# Designing an antibody against prephenate dehydrogenase

The target was prephenate dehydrogenase from Alteromonadaceae, possibly a single domain of it.

Target sequence: MLNILENIRQNLALAYEKAQECDQILDQLQQNGQGKFSAIFTDGFVTQATRFKPYVEEIAQDFYPYTQLSEAQQQQIEPQVLAAIVVKLEKVFSTQAKFQQSVSEAE

Starting Fv, with heavy (HC) and light (LC) chains each numbered sequentially: VH: QVQLQQPGAELVKPGASVKLSCKASGYKFTESIIHWVKQRPGHGLEWIGEIWIEFNIINYNEKIQKKATLTADKSSSTAFMQLSSLTSEDSAVYYCAREVRGQFLGVWGAGTTVTVSS VL: DILLTQSPAILSVSPGERVSFSCRASQSVSDQLHWYQQRTNGSPRLLIKYATERVSGIPSRFSGSGSGTDFTLSINSVESEDIANYYCQQSGQLPKTFGSGTKLEIK

Structure prediction before any mutation:
Amino acid sequence: MLNILENIRQNLALAYEKAQECDQILDQLQQNGQGKFSAIFTDGFVTQATRFKPYVEEIAQDFYPYTQLSEAQQQQIEPQVLAAIVVKLEKVFSTQAKFQQSVSEAE
Amino acid sequence: QVQLQQPGAELVKPGASVKLSCKASGYKFTESIIHWVKQRPGHGLEWIGEIWIEFNIINYNEKIQKKATLTADKSSSTAFMQLSSLTSEDSAVYYCAREVRGQFLGVWGAGTTVTVSS
Amino acid sequence: DILLTQSPAILSVSPGERVSFSCRASQSVSDQLHWYQQRTNGSPRLLIKYATERVSGIPSRFSGSGSGTDFTLSINSVESEDIANYYCQQSGQLPKTFGSGTKLEIK
């Protein structure tokens, strides 16, 4: 269980770093009048935003309670609860990768 | 060794604002949660809120009027708490404390004594 | 919010006596209960984490017990350096809360 929670934390930190990178690019595009800016995800998140950081912050908020449990309590976490967090992470990573690829190809 | 450094005292006028600092050293600043705790003279400890530096997640004690704003500056390894619209009820010692992979406050600053006086 | 009720407010004992500090939560916090010592003009100091785990460097005369709603901190032979206020703190639910404190005095 500790390895799973640490893996989630590490991936969340990576998603946040990529979000900062992607959001800088999105800021530049908007400043230049390029592209359409609507919510990045239409489904799967409570957040509706034109940037990635708010979505990663939603996932971090979902994850926070599990970081507050003792080791004994963490051993009792139902796996399906963590799966919802992983699904959100995977959606963010997938979309970040597609965005970064589209920016690279336009260059 | 892990340390949290706070200035010893702040004297402020009623209605003003103050920004309290908490400078961290001896660990990776972004991997911790910094908590702020108020203690009025003759009173116990009151949790104000926390900031999870890595992800900029901030939780406030909703029972307390929104007096505090928590921020952090990663480049200087410093957490901040701004207190606004100060009254005599805000005269207290304000501690910062560090949480690492747990729910306990293992490292405490020495506290900043805020005195609100005309 | 979870209310932590500490009793008594003041403990007055002779050196060498055994003392117990009570902390009662308004609802279960499982093992998410921590104990702090605060000497006059000092910062709080963590003694016991997760209800029962003594922190490294804390004298063996300190012990913690309980789970759920009823928790006890014990000193099996009080020393003069133990004169302080003692606080419990829960982390099972936001907002995190502290008990009202118990002051230990020497007769």
């Amino acid at each position: 269980m500790l390895n799973i929670l640490e893996n989630i934390r590490q991936n969340l930190a990576l998603a946040y770093e990529k979000a900062q990178e992607c959001d800088q690019i999105l800021d530049q595009l908007q400043q230049n009048g390029q592209g359409k800016f609507s919510a990045i995800f239409t489904d799967g998140f409570v957040t509706q935003a034109t940037r990635f950081k708010p979505y990663v912050e939603e996932i971090a908020q979902d994850f926070y309670p599990y970081t507050q449990l003792s080791e004994a309590q963490q051993q009792q976490i139902e796996p399906q609860v963590l799966a919802a967090i992983v699904v959100k992470l995977e959606k963010v990573f997938s979309t970040q990768a597609k965005f970064q690829q589209s920016v690279s190809e336009a260059e | 060794q892990v340390q949290l450094q706070q200035p010893g005292a702040e004297l402020v006028k009623p209605g003003a604002s103050v920004k309290l600092s908490c400078k961290a050293s001896g660990y990776k600043f972004t991997e911790s949660i910094i908590h702020w705790v108020k203690q009025r003279p003759g009173h116990g400890l009151e949790w104000i809120g926390e900031i999870w530096i890595e992800f900029n997640i901030i939780n406030y004690n909703e029972k307390i009027q929104k007096k505090a704003t928590l921020t952090a500056d990663k480049s200087s390894s410093t957490a901040f708490m701004q207190l606004s619209s100060l009254t005599s009820e805000d005269s207290a010692v304000y501690y910062c404390a560090r949480e690492v992979r747990g729910q306990f406050l293992g490292v405490w600053g020495a506290g900043t004594t805020v005195t609100v006086s005309s | 919010d979870i209310l932590l009720t500490q009793s008594p407010a003041i403990l007055s004992v002779s050196p060498g006596e055994r003392v117990s500090f009570s902390c009662r939560a308004s609802q279960s916090v499982s093992d998410q209960l921590h104990w702090y010592q605060q000497r006059t003009n000092g910062s709080p100091r963590l003694l016991i984490k997760y209800a029962t785990e003594r922190v490294s460097g804390i004298p063996s005369r300190f012990s913690g017990s309980g789970s759920g709603t009823d928790f006890t901190l014990s000193i099996n032979s009080v020393e003069s350096e133990d004169i302080a206020n003692y606080y419990c703190q829960q982390s099972g639910q936001l907002p995190k809360t502290f008990g009202s404190g118990t002051k230990l005095e020497i007769k």

All structures and binding outcomes here came from computational prediction, not from measurement.

## CDR-H2 and target R9

The first candidate carried HC E54M, replacing a glutamate that formed a salt bridge with target R9. In the model, this appeared to leave the binder worse at binding. No reliable pose emerged, but methionine has no charge to pair with arginine, which probably mattered.

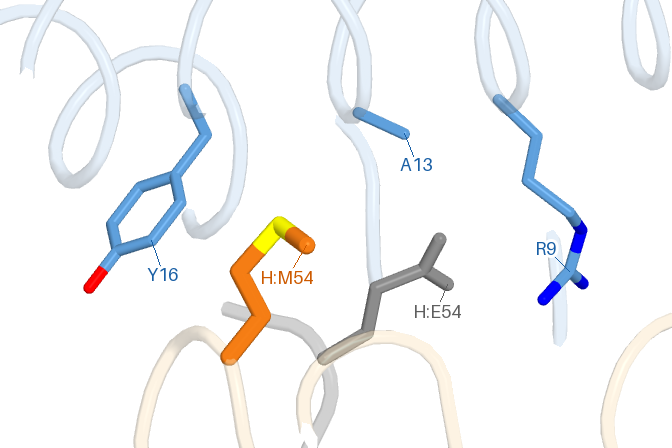
HC E54M near target R9, A13 and Y16, with the old side chain gray, the new one orange and target residues blue. Only one of the repeated predictions is pictured each time, with dashes for its possible hydrogen bonds; the description keeps to bonds found in a majority of the models.

HC E54F put an aromatic ring in place of the same salt-bridging glutamate. Its predicted binding was judged worse than that of the parent sequence, the best design so far. The pose was again uncertain, and extra hydrophobic surface seemed no replacement for the charge.

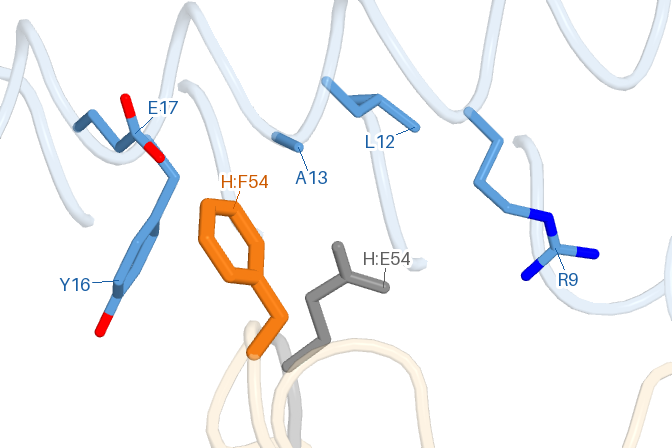
HC E54F beside target R9, L12, A13, Y16 and E17.

HC E54D/N59S shortened both that acid and an asparagine that grazed target Q61 and Y64. This candidate was predicted to attach less firmly, and it could not be placed with confidence. Aspartate may have been too short to reach target R9, although the serine could also have been responsible. The starting design remained the parent sequence.

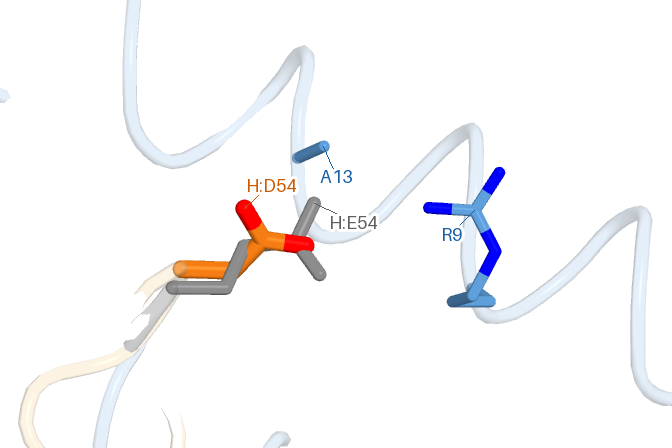
HC E54D with target R9 and A13.

## The light chain and CDR-H3 along target Y64 to S70

LC Y50V/V55I changed two CDR-L2 residues: the tyrosine rested against target S70, while the valine had no lasting target contact. Swapping in the pair was predicted to make a much stronger binder, and it became the parent sequence. LC V50 only brushed target S70 and LC I55 stayed clear of the target, but HC E31 in CDR-H1 gained packing and a salt bridge with target R9. The local contacts did not explain the gain. A shift in the overall fit was possible, and neither substitution could be credited alone.

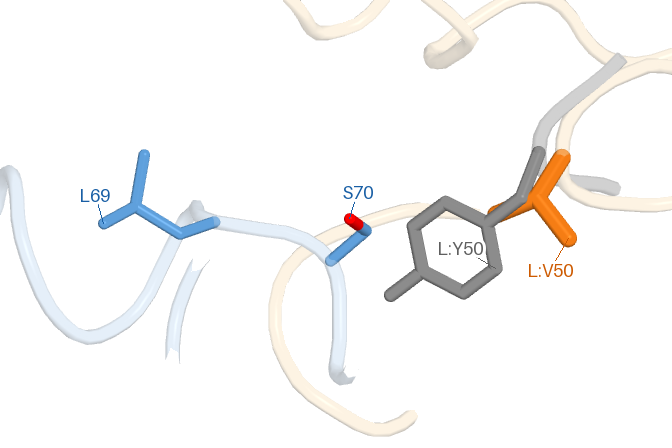
LC Y50V next to target L69 and S70.

LC K96R altered a CDR-L3 lysine that hydrogen-bonded to target Q68. In the model, it appeared to leave the binder far worse at binding. Arginine bonded to both target Y64 and Q68, yet HC E50 stopped packing on target Y64, and LC Q32 lost its bond to the backbone of target Q68. The larger head group may have unsettled its neighbours.

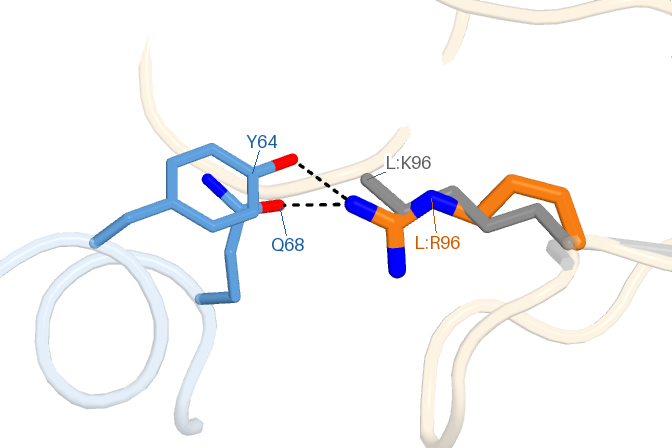
LC K96R with target Y64 and Q68.

HC E99R reversed the charge of a CDR-H3 glutamate that also hydrogen-bonded to target Q68. Against the parent sequence, its computed binding was much worse, and no dependable pose was found. Arginine cannot accept a hydrogen bond as glutamate does, and it would probably have brought a positive charge close to LC K96.

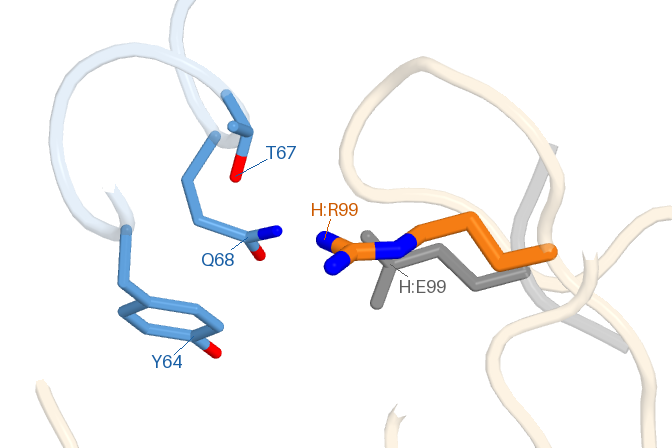
HC E99R, laid onto the earlier design's pose, with target Y64, T67 and Q68.

LC L94I rearranged a CDR-L3 side chain that packed against target Y64. Carrying it, the binder was expected to attach less firmly. Isoleucine hardly reached the ring. It matches leucine in size but branches closer to the backbone, so shape seemed to matter here as well as hydrophobicity.

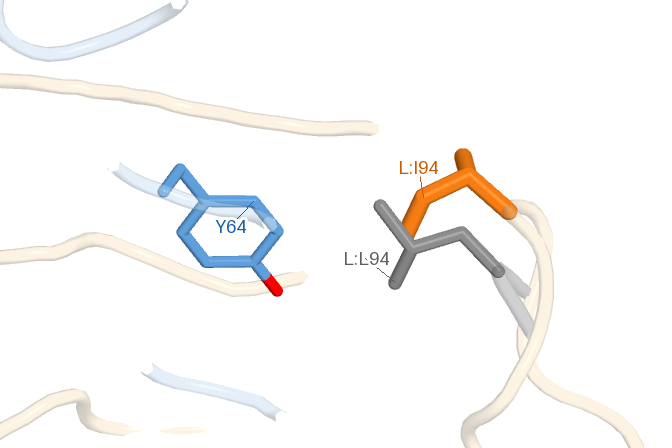
LC L94I beside target Y64.

LC K96Q exchanged the lysine bonded to target Q68 for a neutral amide. The swap was predicted to leave a much weaker binder, whose pose was unresolved. Together with the arginine result, this suggested that the site needed both the charge and the slender shape of lysine.

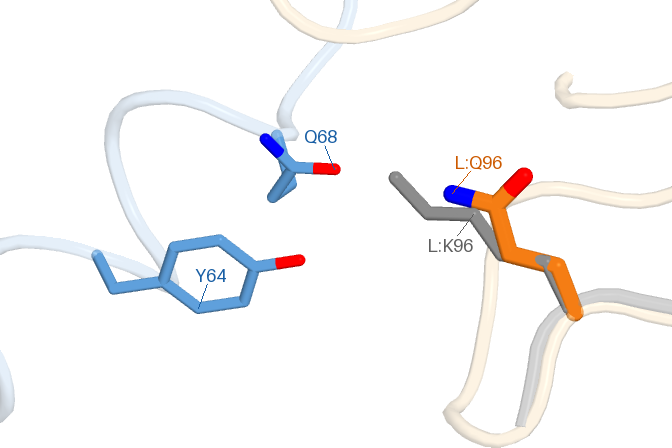
LC K96Q, superimposed on the earlier design's pose, with target Y64 and Q68.

## The hydrophobic face of CDR-H2

HC I57L replaced an isoleucine lying against target A60 and Q61. In the model, this appeared to improve binding, and the candidate became the parent sequence. Leucine packed on target Q61 and Y64. Branching farther from the backbone probably let it reach the tyrosine ring, much as leucine did at LC position 94.

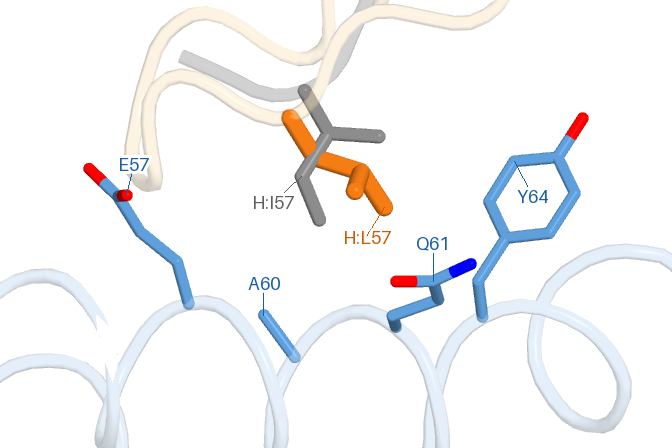
HC I57L among target E57, A60, Q61 and Y64.

HC W52L shrank a tryptophan that covered target F63, Y64 and T67. Its predicted binding was judged far worse than that of the parent sequence. The model settled on no clear pose. Leucine was probably too small to span the helical surface covered by the broad, flat indole.

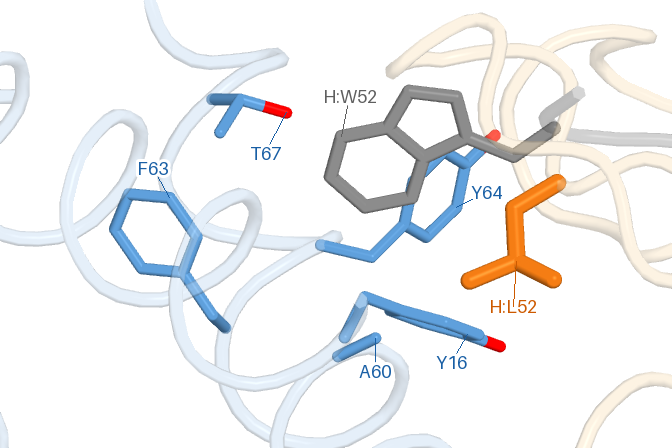
HC W52L with target Y16, A60, F63, Y64 and T67.

HC F55L/G102P changed a phenylalanine packed against target L12, A13, Y16 and A60, along with a CDR-H3 glycine that skimmed target T67 and Q68. The candidate was predicted to attach about as firmly as the parent sequence and was not carried forward. Leucine kept only target L12 and A13, and proline made no stable contact. HC N56 gained packing and a hydrogen bond with target Y16, while HC W52 traded target F63 for R9. However, HC E99 and LC D31 lost their bonds to target Q68 and S70, respectively. Gains and losses may have cancelled.

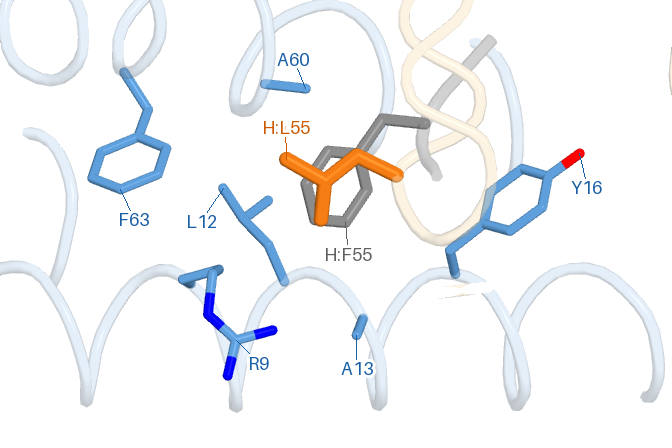
HC F55L near target R9, L12, A13, Y16, A60 and F63.

HC F55M gave the same phenylalanine site a flexible side chain. Swapping it in was predicted to weaken binding greatly. Methionine held target L12, A13 and A60 but not Y16, and although HC L57 picked up target A60, HC E31 came near the like-charged target E6. LC D31 and Q32 also lost their bonds to target S70 and the Q68 backbone. The leucine candidate had likewise let go of target Y16, but there HC N56 took over the contact, which may partly explain the difference.

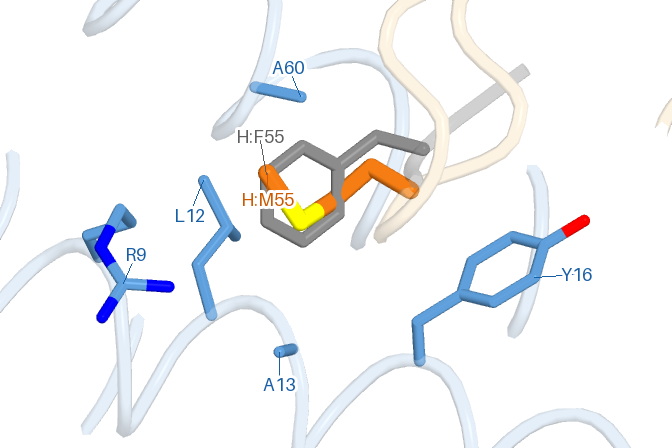
HC F55M near target R9, L12, A13, Y16 and A60.

## Around target Y64

LC K96R was next made in the parent sequence containing HC L57, where the lysine bonded to both target Y64 and Q68. In the model, binding appeared far worse. Arginine kept both bonds, HC R101 gained a salt bridge with target E6, and LC Q32 packed on target S70, but HC W52 came away from target T67. In both backgrounds, then, arginine seemed to disturb nearby packing in a way that its hydrogen bonds could not offset.

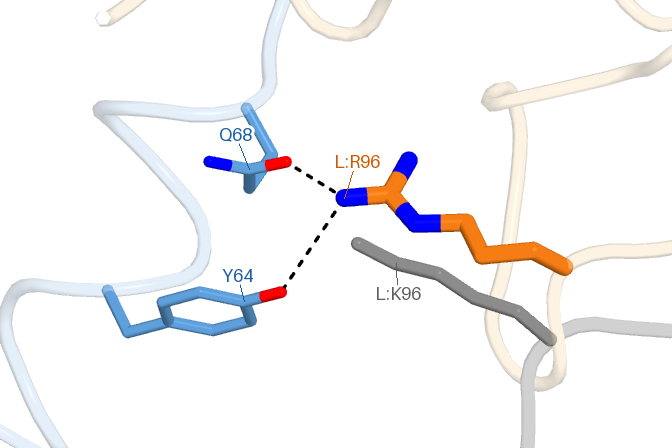
LC K96R in the HC L57 background, with target Y64 and Q68.

HC E50L/F55W replaced a CDR-H2 glutamate that packed on and hydrogen-bonded to target Y64, and enlarged the phenylalanine lying on target L12, A13, Y16 and A60. Its computed binding was judged much worse, with no trustworthy pose. Losing the hydrogen bond, crowding the hydrophobic patch, or both could have been the cause.

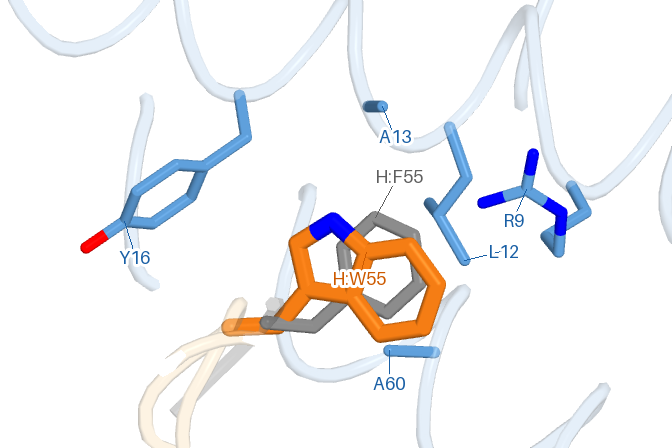
HC F55W with target R9, L12, A13, Y16 and A60.

HC I33F enlarged a CDR-H1 residue that made only glancing contact with target Y64 and Q68. Carrying it, the binder was expected to attach more firmly, and this became the parent sequence. Phenylalanine packed on target Y64, HC W52 and L57 both reached target A60, and HC N59 hydrogen-bonded to target Y64. The ring probably filled spare room beside the tyrosine and helped seat CDR-H2.

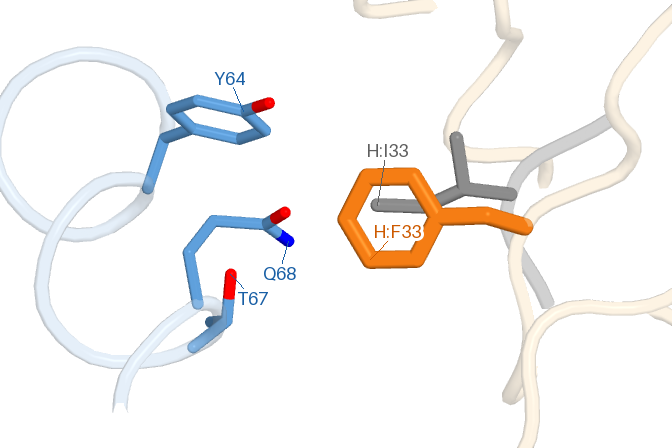
HC I33F beside target Y64, T67 and Q68.

## From target Y64 to Q74

HC G102N added a polar side chain where glycine had no persistent contact. The swap was predicted to leave an about equally good binder, so the parent sequence stayed. Asparagine lightly touched target T67, L69, S70, E71 and Q74, while HC N59 lost its bond to target Y64. Proximity without firm bonds seemed to add little.

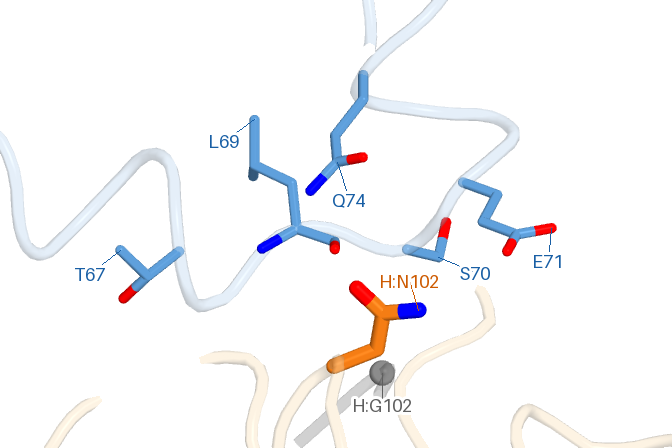
HC G102N among target T67, L69, S70, E71 and Q74.

HC F33L with LC L94T reduced two side chains that packed on target Y64. In the model, the pair appeared to leave the binder much worse at binding. HC L33 still met the ring, but LC T94 did not. HC W52 also lost target A60 and T67, and HC E31 lost its salt bridge with target R9. Thinner packing around the tyrosine may have loosened the wider interface, though the two effects could not be separated.

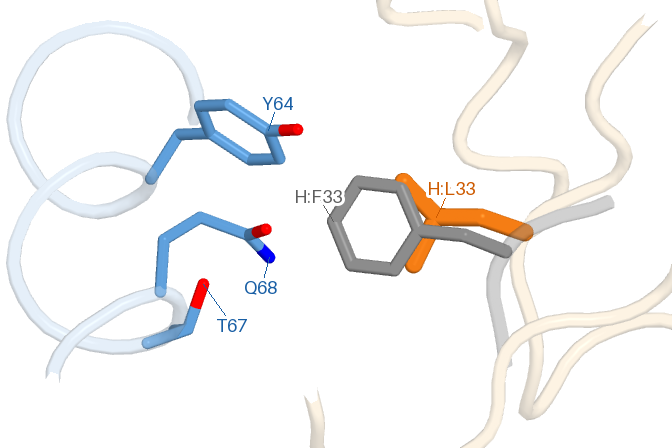
HC F33L beside target Y64, T67 and Q68.

HC G102N with LC V50Y replaced the non-contacting glycine and restored tyrosine where valine only brushed target S70. Its predicted binding was judged better than that of the parent sequence, and both substitutions were kept. HC N102 now hydrogen-bonded to target Q74 and the L69 backbone, and packed on target E71. LC Y50 bonded to the backbone of target Q68 and packed on target L69 and S70. LC K96 regained its bond to target Y64, although HC L57, HC N59 and LC Q32 lost contacts with target A60, Y64 and Q73, respectively.

Since asparagine alone had changed little, the tyrosine probably helped, perhaps by steadying the target loop for both residues. Restoring it alone was not tested. This result also cautioned against reading the earlier CDR-L2 gain as a preference for valine.

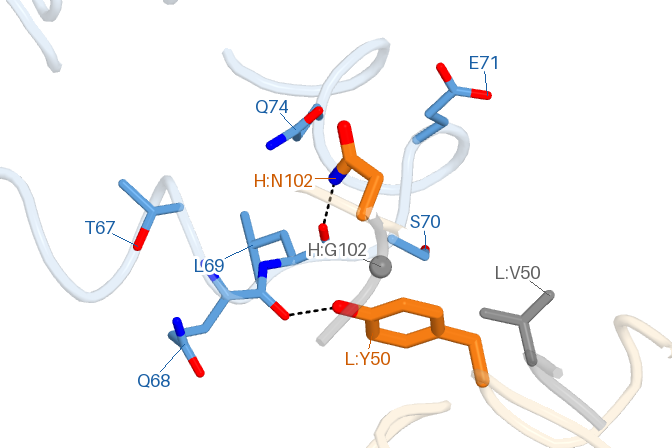
HC G102N and LC V50Y with target T67, Q68, L69, S70, E71 and Q74.

## What the target wanted from a binder

That last candidate was the best overall, with a confidently modelled interface and far better predicted binding than the start. It differed from the starting design by HC I33F/I57L/G102N and LC V55I.

Final sequence: VH: QVQLQQPGAELVKPGASVKLSCKASGYKFTESFIHWVKQRPGHGLEWIGEIWIEFNLINYNEKIQKKATLTADKSSSTAFMQLSSLTSEDSAVYYCAREVRNQFLGVWGAGTTVTVSS VL: DILLTQSPAILSVSPGERVSFSCRASQSVSDQLHWYQQRTNGSPRLLIKYATERISGIPSRFSGSGSGTDFTLSINSVESEDIANYYCQQSGQLPKTFGSGTKLEIK

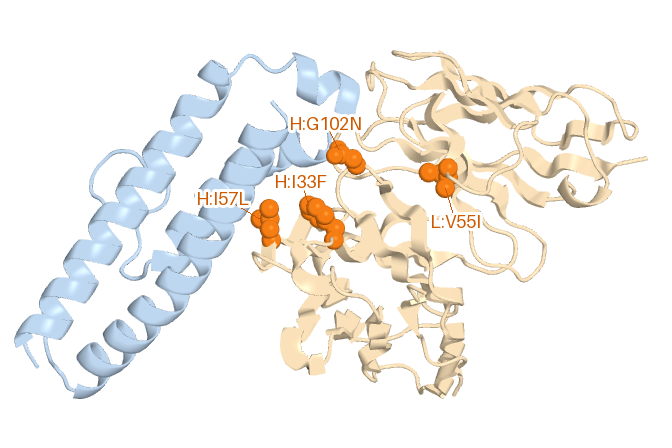
The final complex, with the target pale blue, the binder pale orange and side chains that differ from the start as orange spheres.

The predictions favored close packing around target Y64, with aromatic rings at HC 33 and 52, and leucine rather than isoleucine at HC 57 and LC 94. HC F55 suited the patch formed by target L12, A13, Y16 and A60, where leucine was tolerated in the one combination tried.

Among polar contacts, the model favored glutamate at HC 54 for target R9, which HC E31 also engaged. HC E50, HC E99 and LC K96 supplied hydrogen bonds to target Y64 and Q68. Farther along, HC N102 and LC Y50 together suited the stretch from target Q68 to Q74, offering hydrogen bonds to its exposed backbone.

The predictions argued against removing the acid at HC 54, reversing the charge at HC 99, shrinking HC W52, putting methionine at HC 55, or exchanging LC K96 for arginine or glutamine. Even conservative substitutions were disfavored when they appeared to loosen the packing around target Y64.